The surface this binder covers on bacterial 6-carboxy-5,6,7,8-tetrahydropterin synthase is part strand and part loop. The strands offer backbone hydrogen bonds and mostly small or polar side chains, while the neighboring loops display histidines, other aromatic rings and charges of both signs.

The target sequence is: MIYLTRKIEFSASHLYHNPAFSAEENRRVFGKCNNPHGHGHNYVLEVTVAGTPDPNTGMVLDLKELKEILQREIIERMDHRFLNYEVPELAGQIPTCENIAAVIWKLLDPKITEGTLHRVRLYETPDLFVDCYGDSESGLENAQESVWENEGGAR

The starting design, a 68-residue minibinder, is: RLEEALEEAFAEAEALAEEEGMEVTHLGTREIKDEDGNDLYKFVFIRYRRNPDTGEFERKDTVILVPQ

The two are predicted to dock like this:
Amino acid sequence: MIYLTRKIEFSASHLYHNPAFSAEENRRVFGKCNNPHGHGHNYVLEVTVAGTPDPNTGMVLDLKELKEILQREIIERMDHRFLNYEVPELAGQIPTCENIAAVIWKLLDPKITEGTLHRVRLYETPDLFVDCYGDSESGLENAQESVWENEGGAR
Amino acid sequence: RLEEALEEAFAEAEALAEEEGMEVTHLGTREIKDEDGNDLYKFVFIRYRRNPDTGEFERKDTVILVPQ
Repeated sequence: MIYLTRKIEFSASHLYHNPAFSAEENRRVFGKCNNPHGHGHNYVLEVTVAGTPDPNTGMVLDLKELKEILQREIIERMDHRFLNYEVPELAGQIPTCENIAAVIWKLLDPKITEGTLHRVRLYETPDLFVDCYGDSESGLENAQESVWENEGGAR
Repeated sequence: RLEEALEEAFAEAEALAEEEGMEVTHLGTREIKDEDGNDLYKFVFIRYRRNPDTGEFERKDTVILVPQ
């Protein structure tokens, strides 16, 4: 079993707000992330595909094709966007690193037909990342639970 | 320094947005070099207007370069 990772970057702005919370509650729970102006990050996305090399090509998946999938599915949707307002796939969700990673998984999984999507790793800053391993059998009813299940132990 | 440069750049972007009745958000910061090799901060902002009734989102990119 071989694991291939492709890394890309995109920049996006976001803010955290729960409409069920009062203004005071939003500020207390989310702190600076509740700033109505939002703020931006230079996200780093690492996408890992698992598979066995094709005996005719020696490849698990063509890394150029993976790059093109990431450009089309992620970059065109999220790069240079205000995630709260410009990304319909995040509508109704707080655009935390966890939720963004889960949406990225849902966008990529049906498009990766050679090998198997193994992990989405999303860095919000160089020191902070989230891993999403999806939900291999029951679907993605709860992306937050899928992330928790895939941590597997202390990290 | 960076924090002060960002605050000043943000205020400049806000002034531009106010002239057009827009809001502003910070998109990102990168460190770049100019044609002469001088180090610069590149601050990217989005000036925007959102219609909450229709979901329409008008945007303009704003780039502010600040010497390090």

Nothing here has been measured in a lab: the structures and every effect on binding are computed predictions.

At the outset, the binder's first strand runs along target S13, G40 and N42, and its helix rests F10 on target H37. Its second and third strands face the target loop that carries H80, R81, F82, Y85 and E86. Each candidate makes one or more changes to the best binder so far, the parent sequence, and is compared with it.

Versus the starting design, a candidate combining L27→F, R30→M, Y48→I and F57→V is predicted to bind far worse. In the parent, L27 lies against target S11, A12 and H80, R30 forms a salt bridge with target E9, and Y48 and F57 both cover target F82. The candidate has no reliable bound position, so the loss cannot be traced to any one change.

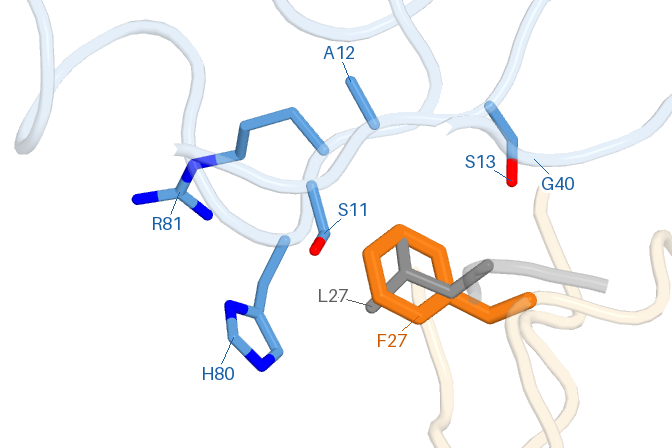
L27→F near target S11, A12 and H80, with the old side chain in gray, the new one in orange and target residues in blue. Throughout, dashed lines are the polar contacts of just the one model drawn; the text goes by what most predictions agree on, which may be fewer bonds.

For I46→L, on the second strand, the computed verdict is much improved binding. Isoleucine leans on target R81, whereas leucine only grazes target F82 and E86. Moving the side chain's branch away from the backbone may ease the fit against this loop, though such light contacts hardly explain so large a gain. L46 is carried forward.

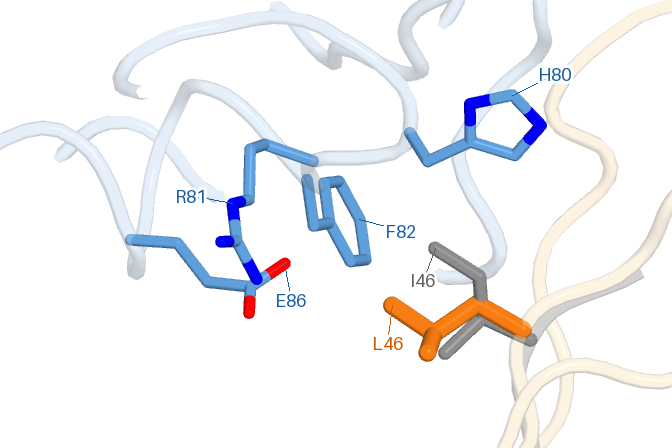
I46→L beside target H80, R81, F82 and E86.

With R59→Y, on the third strand, the predicted affinity falls sharply. The arginine donates a hydrogen bond to the backbone of target H80 and pairs with target E86, despite sitting near the positive target R81. Tyrosine cannot form that salt bridge, and its rigid ring may fit poorly here, but the modelled complex is too uncertain to tell.

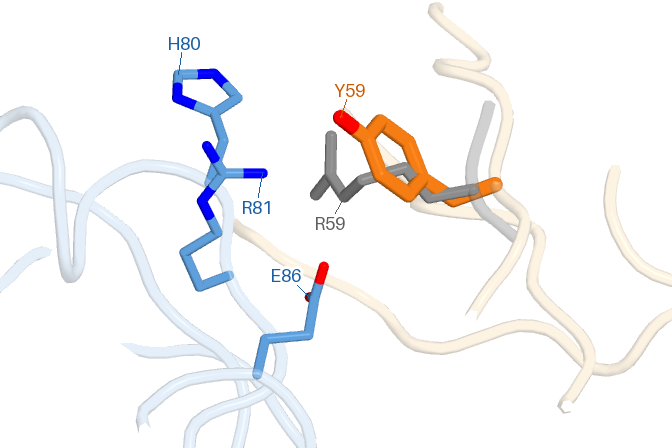
R59→Y, laid onto the parent's pose, with target H80, R81 and E86.

The H26→Q candidate is judged detrimental to predicted binding. On the first strand, H26 uses its backbone to hydrogen-bond with target S13 and G40. Glutamine keeps only the G40 bond, and a new one from binder D61 to target H80 does not make up the difference. The side chain seems to influence how the backbone sits.

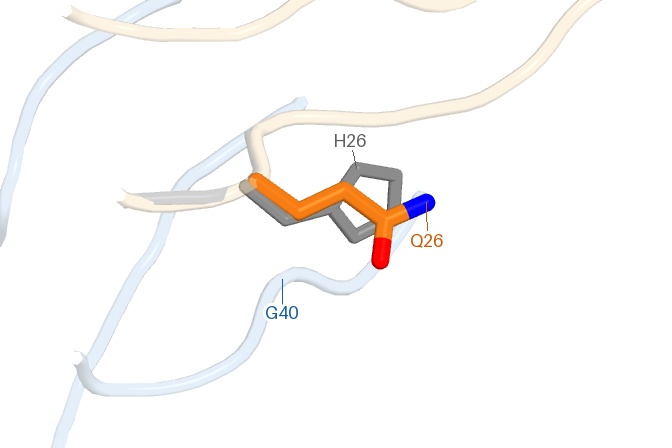
H26→Q next to target G40.

Compared with the parent sequence, H26→Y is expected to bind far worse. Tyrosine also keeps the backbone pairing with target G40 and loses the bond to target S13. Its larger ring may be harder to accommodate, although the contacts do not show why it fares worse than glutamine.

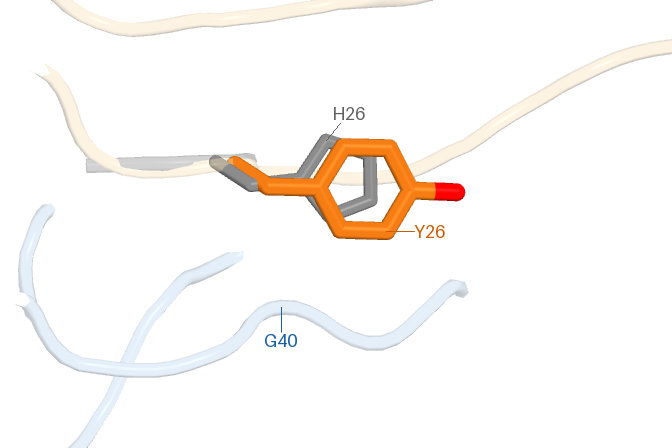
H26→Y next to target G40.

The verdict on G28→S, further along the first strand, is improved binding in the model. Serine, like glycine, only brushes target S11 and N42. The differences lie elsewhere: binder H26 now nestles against target G40 and adds a hydrogen bond to its backbone, while binder R59 stops pressing on target E86. Replacing a flexible glycine plausibly steadies the strand. S28 joins the parent sequence.

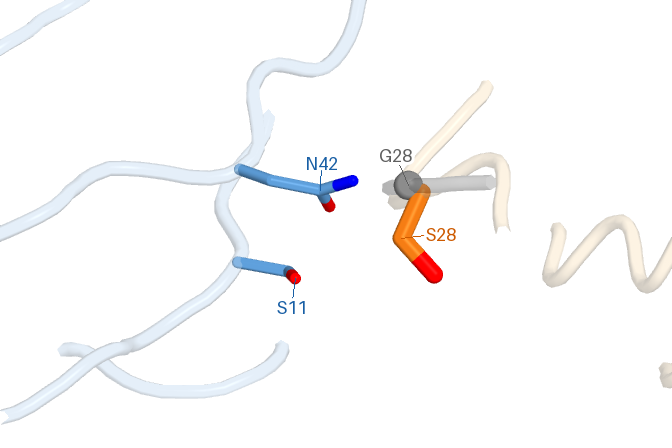
G28→S with target S11 and N42.

With E14→D, S28→F, V44→A and L46→Y together, the modelled affinity drops steeply. F28 lies against target S11 and N42, and Y46 meets target R81 while hydrogen-bonding to target E86 and the F82 backbone. However, D14 and A44 lose faint contacts with target H37 and H80, and binder R30 trades its salt bridge to target E9 for a hydrogen bond to target S11. No single change can be blamed, but added contacts clearly need not make a better design.

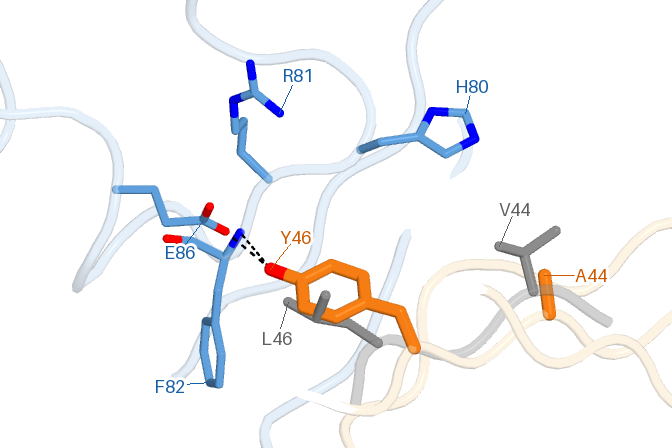
L46→Y and V44→A among target H80, R81, F82 and E86.

R59→S comes out as roughly inconsequential for predicted binding, and the parent keeps arginine. Serine gives up the salt bridge and the bond to the target H80 backbone, but it hydrogen-bonds to target E86 and removes a positive charge from beside target R81. Elsewhere, binder L27 and L46 gain contacts as T25 and R50 lose some. Since the salt bridge is dispensable here, tyrosine's earlier trouble probably involves its shape.

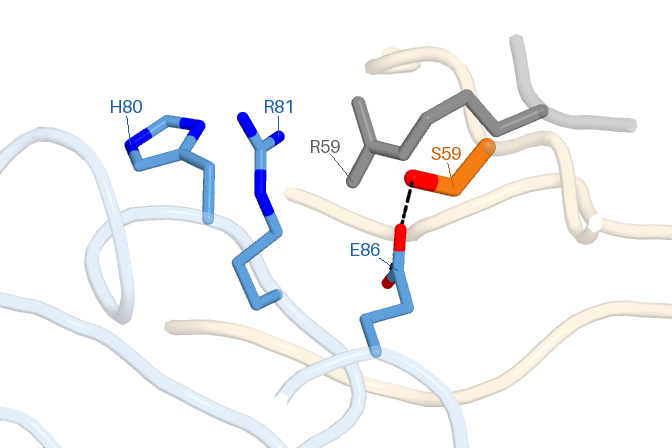
R59→S facing target H80, R81 and E86.

Set against the parent sequence, V44→Y binds worse in the prediction. This second-strand valine scarcely reaches target H80, and tyrosine makes fuller contact with it. Meanwhile binder H26 loses its packing against target G40, and binder R30 its salt bridge to target E9. The bulky ring may be nudging the first strand out of place.

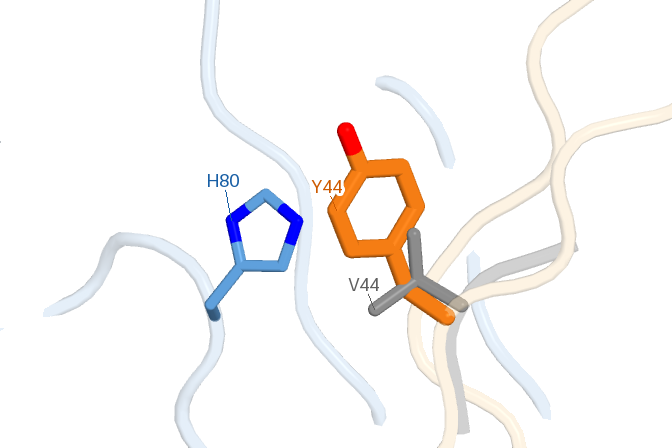
V44→Y beside target H80.

For L27→E, R30→N, Y48→I and F57→N as a group, the predicted verdict is greatly worsened binding. The changes put a charge where leucine meets target A12 and H80, remove the partner of target E9, and strip the rings that cover target F82 and Y85. No dependable complex emerges. Lost nonpolar packing is a plausible cause, though the individual effects cannot be separated.

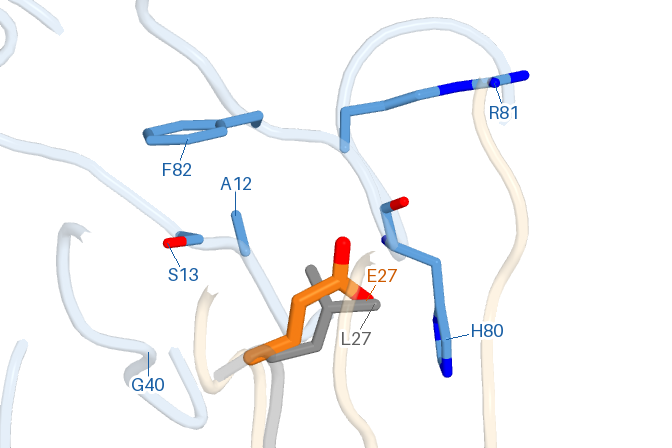
L27→E, laid onto the parent's pose, near target A12, S13 and H80.

With E23→H, the computed affinity stays about where it was. Neither side chain makes lasting contact with the target from this spot on the first strand, which probably explains why removing the charge matters so little. The parent keeps E23.

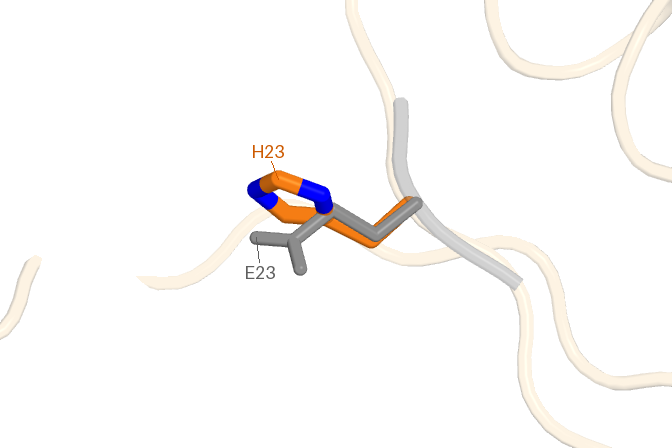
E23→H, with no target residue close enough to be drawn.

The S28→E candidate also makes little difference to expected binding. Where serine skims target S11 and N42, glutamate rests on S11 and reaches target H80 with a hydrogen bond. The cost of pulling a flexible, charged side chain from water may cancel those gains. S28 stays.

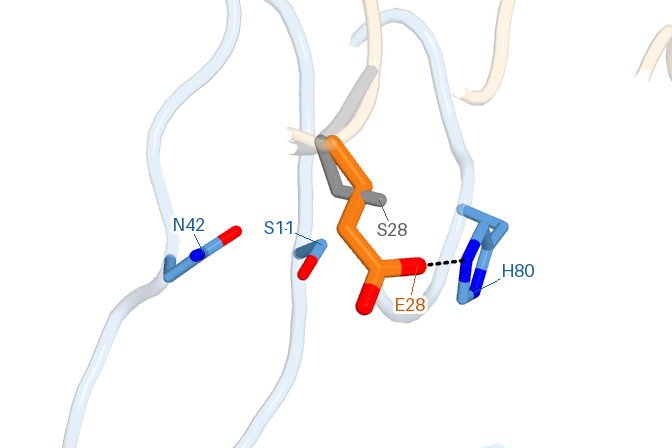
S28→E with target S11, N42 and H80.

Versus the parent sequence, the combination of L6→Y, V24→A, I32→V and R59→K is predicted to bind better. Lysine preserves arginine's bond to the target H80 backbone and its salt bridge to target E86, and also lies against E86, with target R81 still close. Y6, on the helix, comes just within reach of target H39. A24 grazes target H37 as valine did, and position 32 stays clear of the target.

Nearby, binder H26 gains packing and a hydrogen bond with target H39, and binder L27 settles against target S11, while binder T25 lets go of target S13. The credit belongs to the group, and all four changes are carried forward.

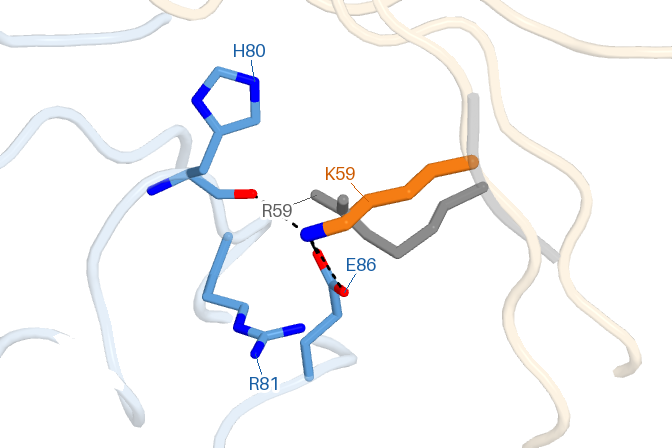
R59→K facing target H80, R81 and E86.

The modelled verdict on L27→K, V44→G, R50→E and K59→F together is much weaker binding. In the parent, L27 sits against target S11, A12 and H80, V44 brushes target H80, R50 lies on target Y85, and K59 pairs with target E86. The candidate cannot be placed on the target with confidence. A charge at 27 and a ring at 59 echo earlier losses, but neither is isolated here.

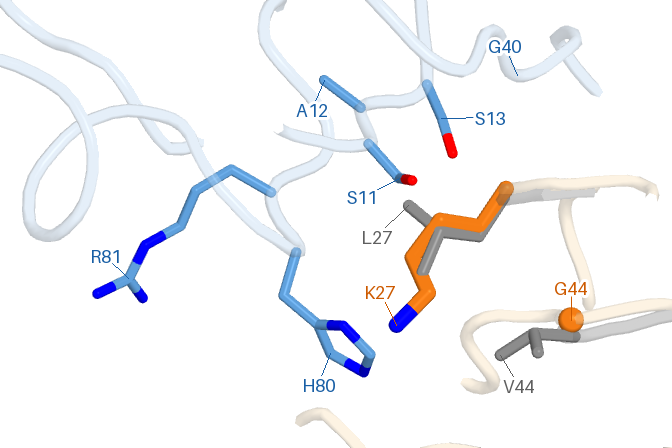
L27→K and V44→G, laid onto the parent's pose, near target S11, A12 and H80.

With F57→K, on the third strand, the predicted affinity falls a long way. Phenylalanine spreads across target F82, Y85 and E86, whereas the lysine candidate finds no convincing placement. Even with a negative target residue nearby, a flexible positive chain appears to be a poor substitute for a flat, nonpolar ring.

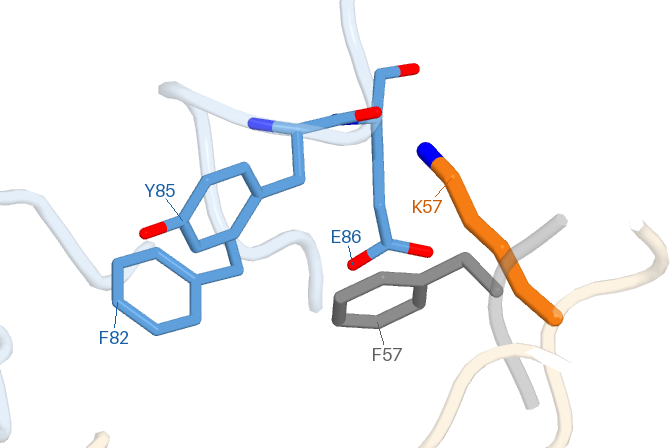
F57→K, laid onto the parent's pose, with target F82, Y85 and E86.

F57→W is rated detrimental to computed binding. Tryptophan still covers target Y85 and E86, but it misses target F82, and binder R50 loses its contact with Y85. Being aromatic is apparently not enough, and the smaller phenylalanine ring seems to match this patch better.

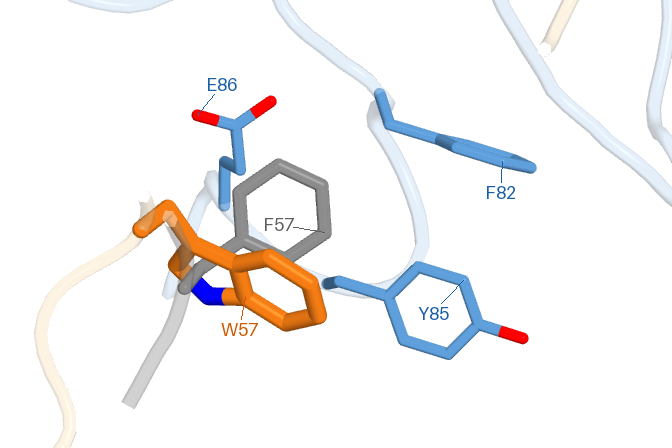
F57→W against target F82, Y85 and E86.

Tried again in the present parent sequence, H26→Y is predicted to bind far worse. This time tyrosine holds the backbone bonds to target S13 and G40 and rests against target H39 and G40, but it lacks histidine's side-chain hydrogen bonds to that pair. Binder F10 also leaves target H37, and binder S28 and R30 lose contacts with target N42, suggesting that the larger ring disturbs the wider fit.

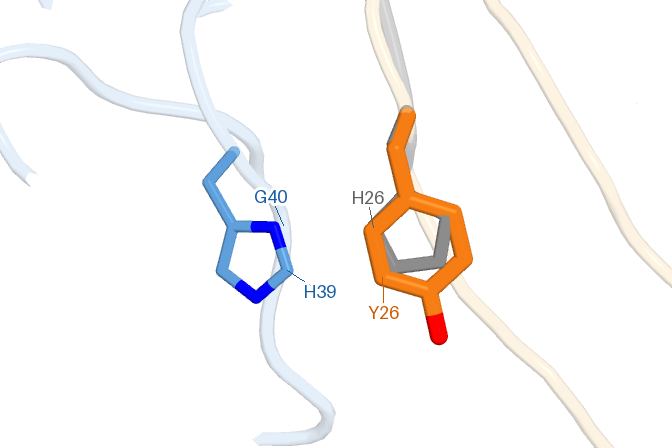
H26→Y beside target H39 and G40.

For L46→A, the verdict is worsened binding in the model. Leucine by now rests on target H80, and alanine makes no stable target contact. Binder T25 regains target S13, but binder H26, L27 and S28 lose interactions with target H39, S11 and N42, respectively. Leucine's bulk may help seat the neighboring strand.

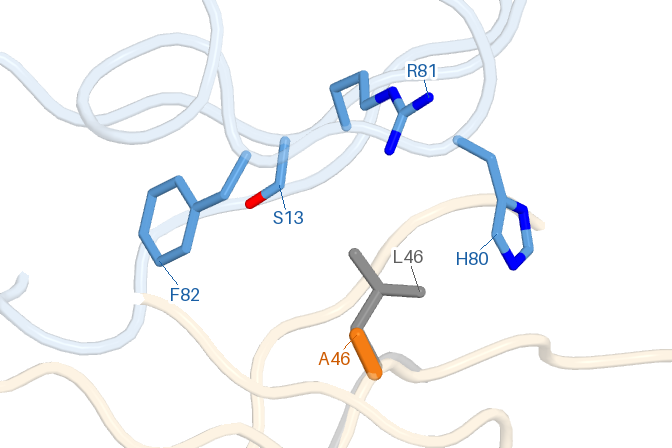
L46→A with target S13, H80, R81 and F82.

With H26→L, the expected affinity falls. Leucine retains the backbone bonds to target S13 and G40, but loses histidine's packing and side-chain hydrogen bonds at target H39 and G40. Backbone pairing alone seems insufficient: glutamine, tyrosine and leucine all lack the compact polar ring that appears to suit this site.

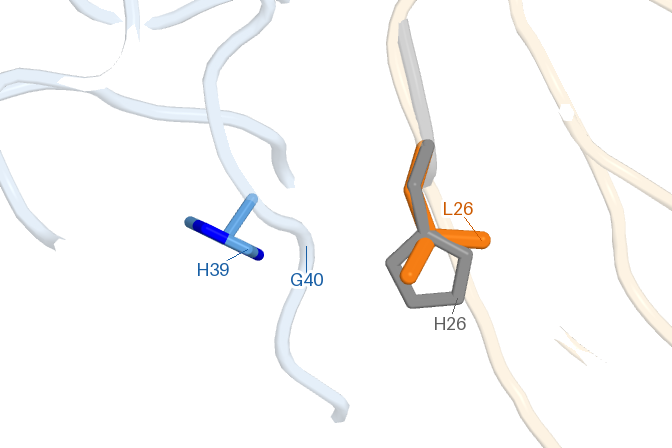
H26→L beside target H39 and G40.

The best design overall carries L6→Y, V24→A, G28→S, I32→V, I46→L and R59→K. It is predicted to bind far better than the starting design, and its interface is modelled with confidence.

Its sequence is: RLEEAYEEAFAEAEALAEEEGMEATHLSTREVKDEDGNDLYKFVFLRYRRNPDTGEFEKKDTVILVPQ

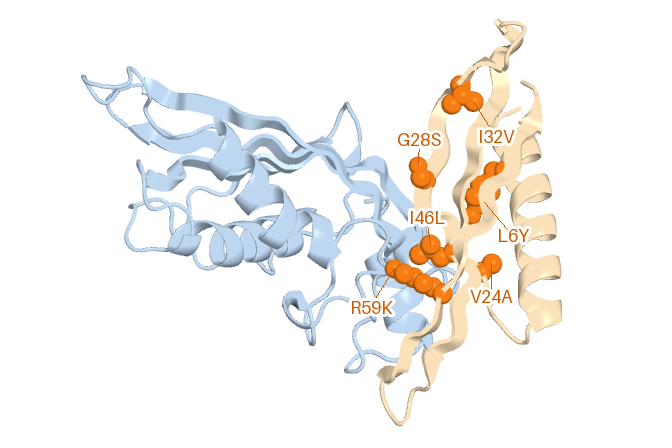
The whole final complex, with the target in pale blue, the binder in pale orange and the side chains that differ from the start as orange spheres.

The predictions favor a binder whose first strand makes backbone hydrogen bonds to target S13, G40, H41 and N42. Histidine at binder position 26, bonding to target H39 and G40, beats every replacement tried. Serine is preferred to glycine at 28, with glutamate about as good. The best design also keeps a nonpolar L27 against target S11, A12 and H80, and R30 paired with target E9, although these two are changed only in groups.

Over the target loop, the predictions favor moderately sized nonpolar side chains: leucine rather than isoleucine or alanine at binder position 46, and phenylalanine at 57, flanked by binder Y48 and R50 on target F82 and Y85. Binder position 59 accepts a polar partner for target E86, whether lysine, arginine or serine. The changes to avoid are tyrosine at 26, 44 or 59, lysine or tryptophan at 57, and added bulk that gains a local contact while loosening the first strand's hold on the target.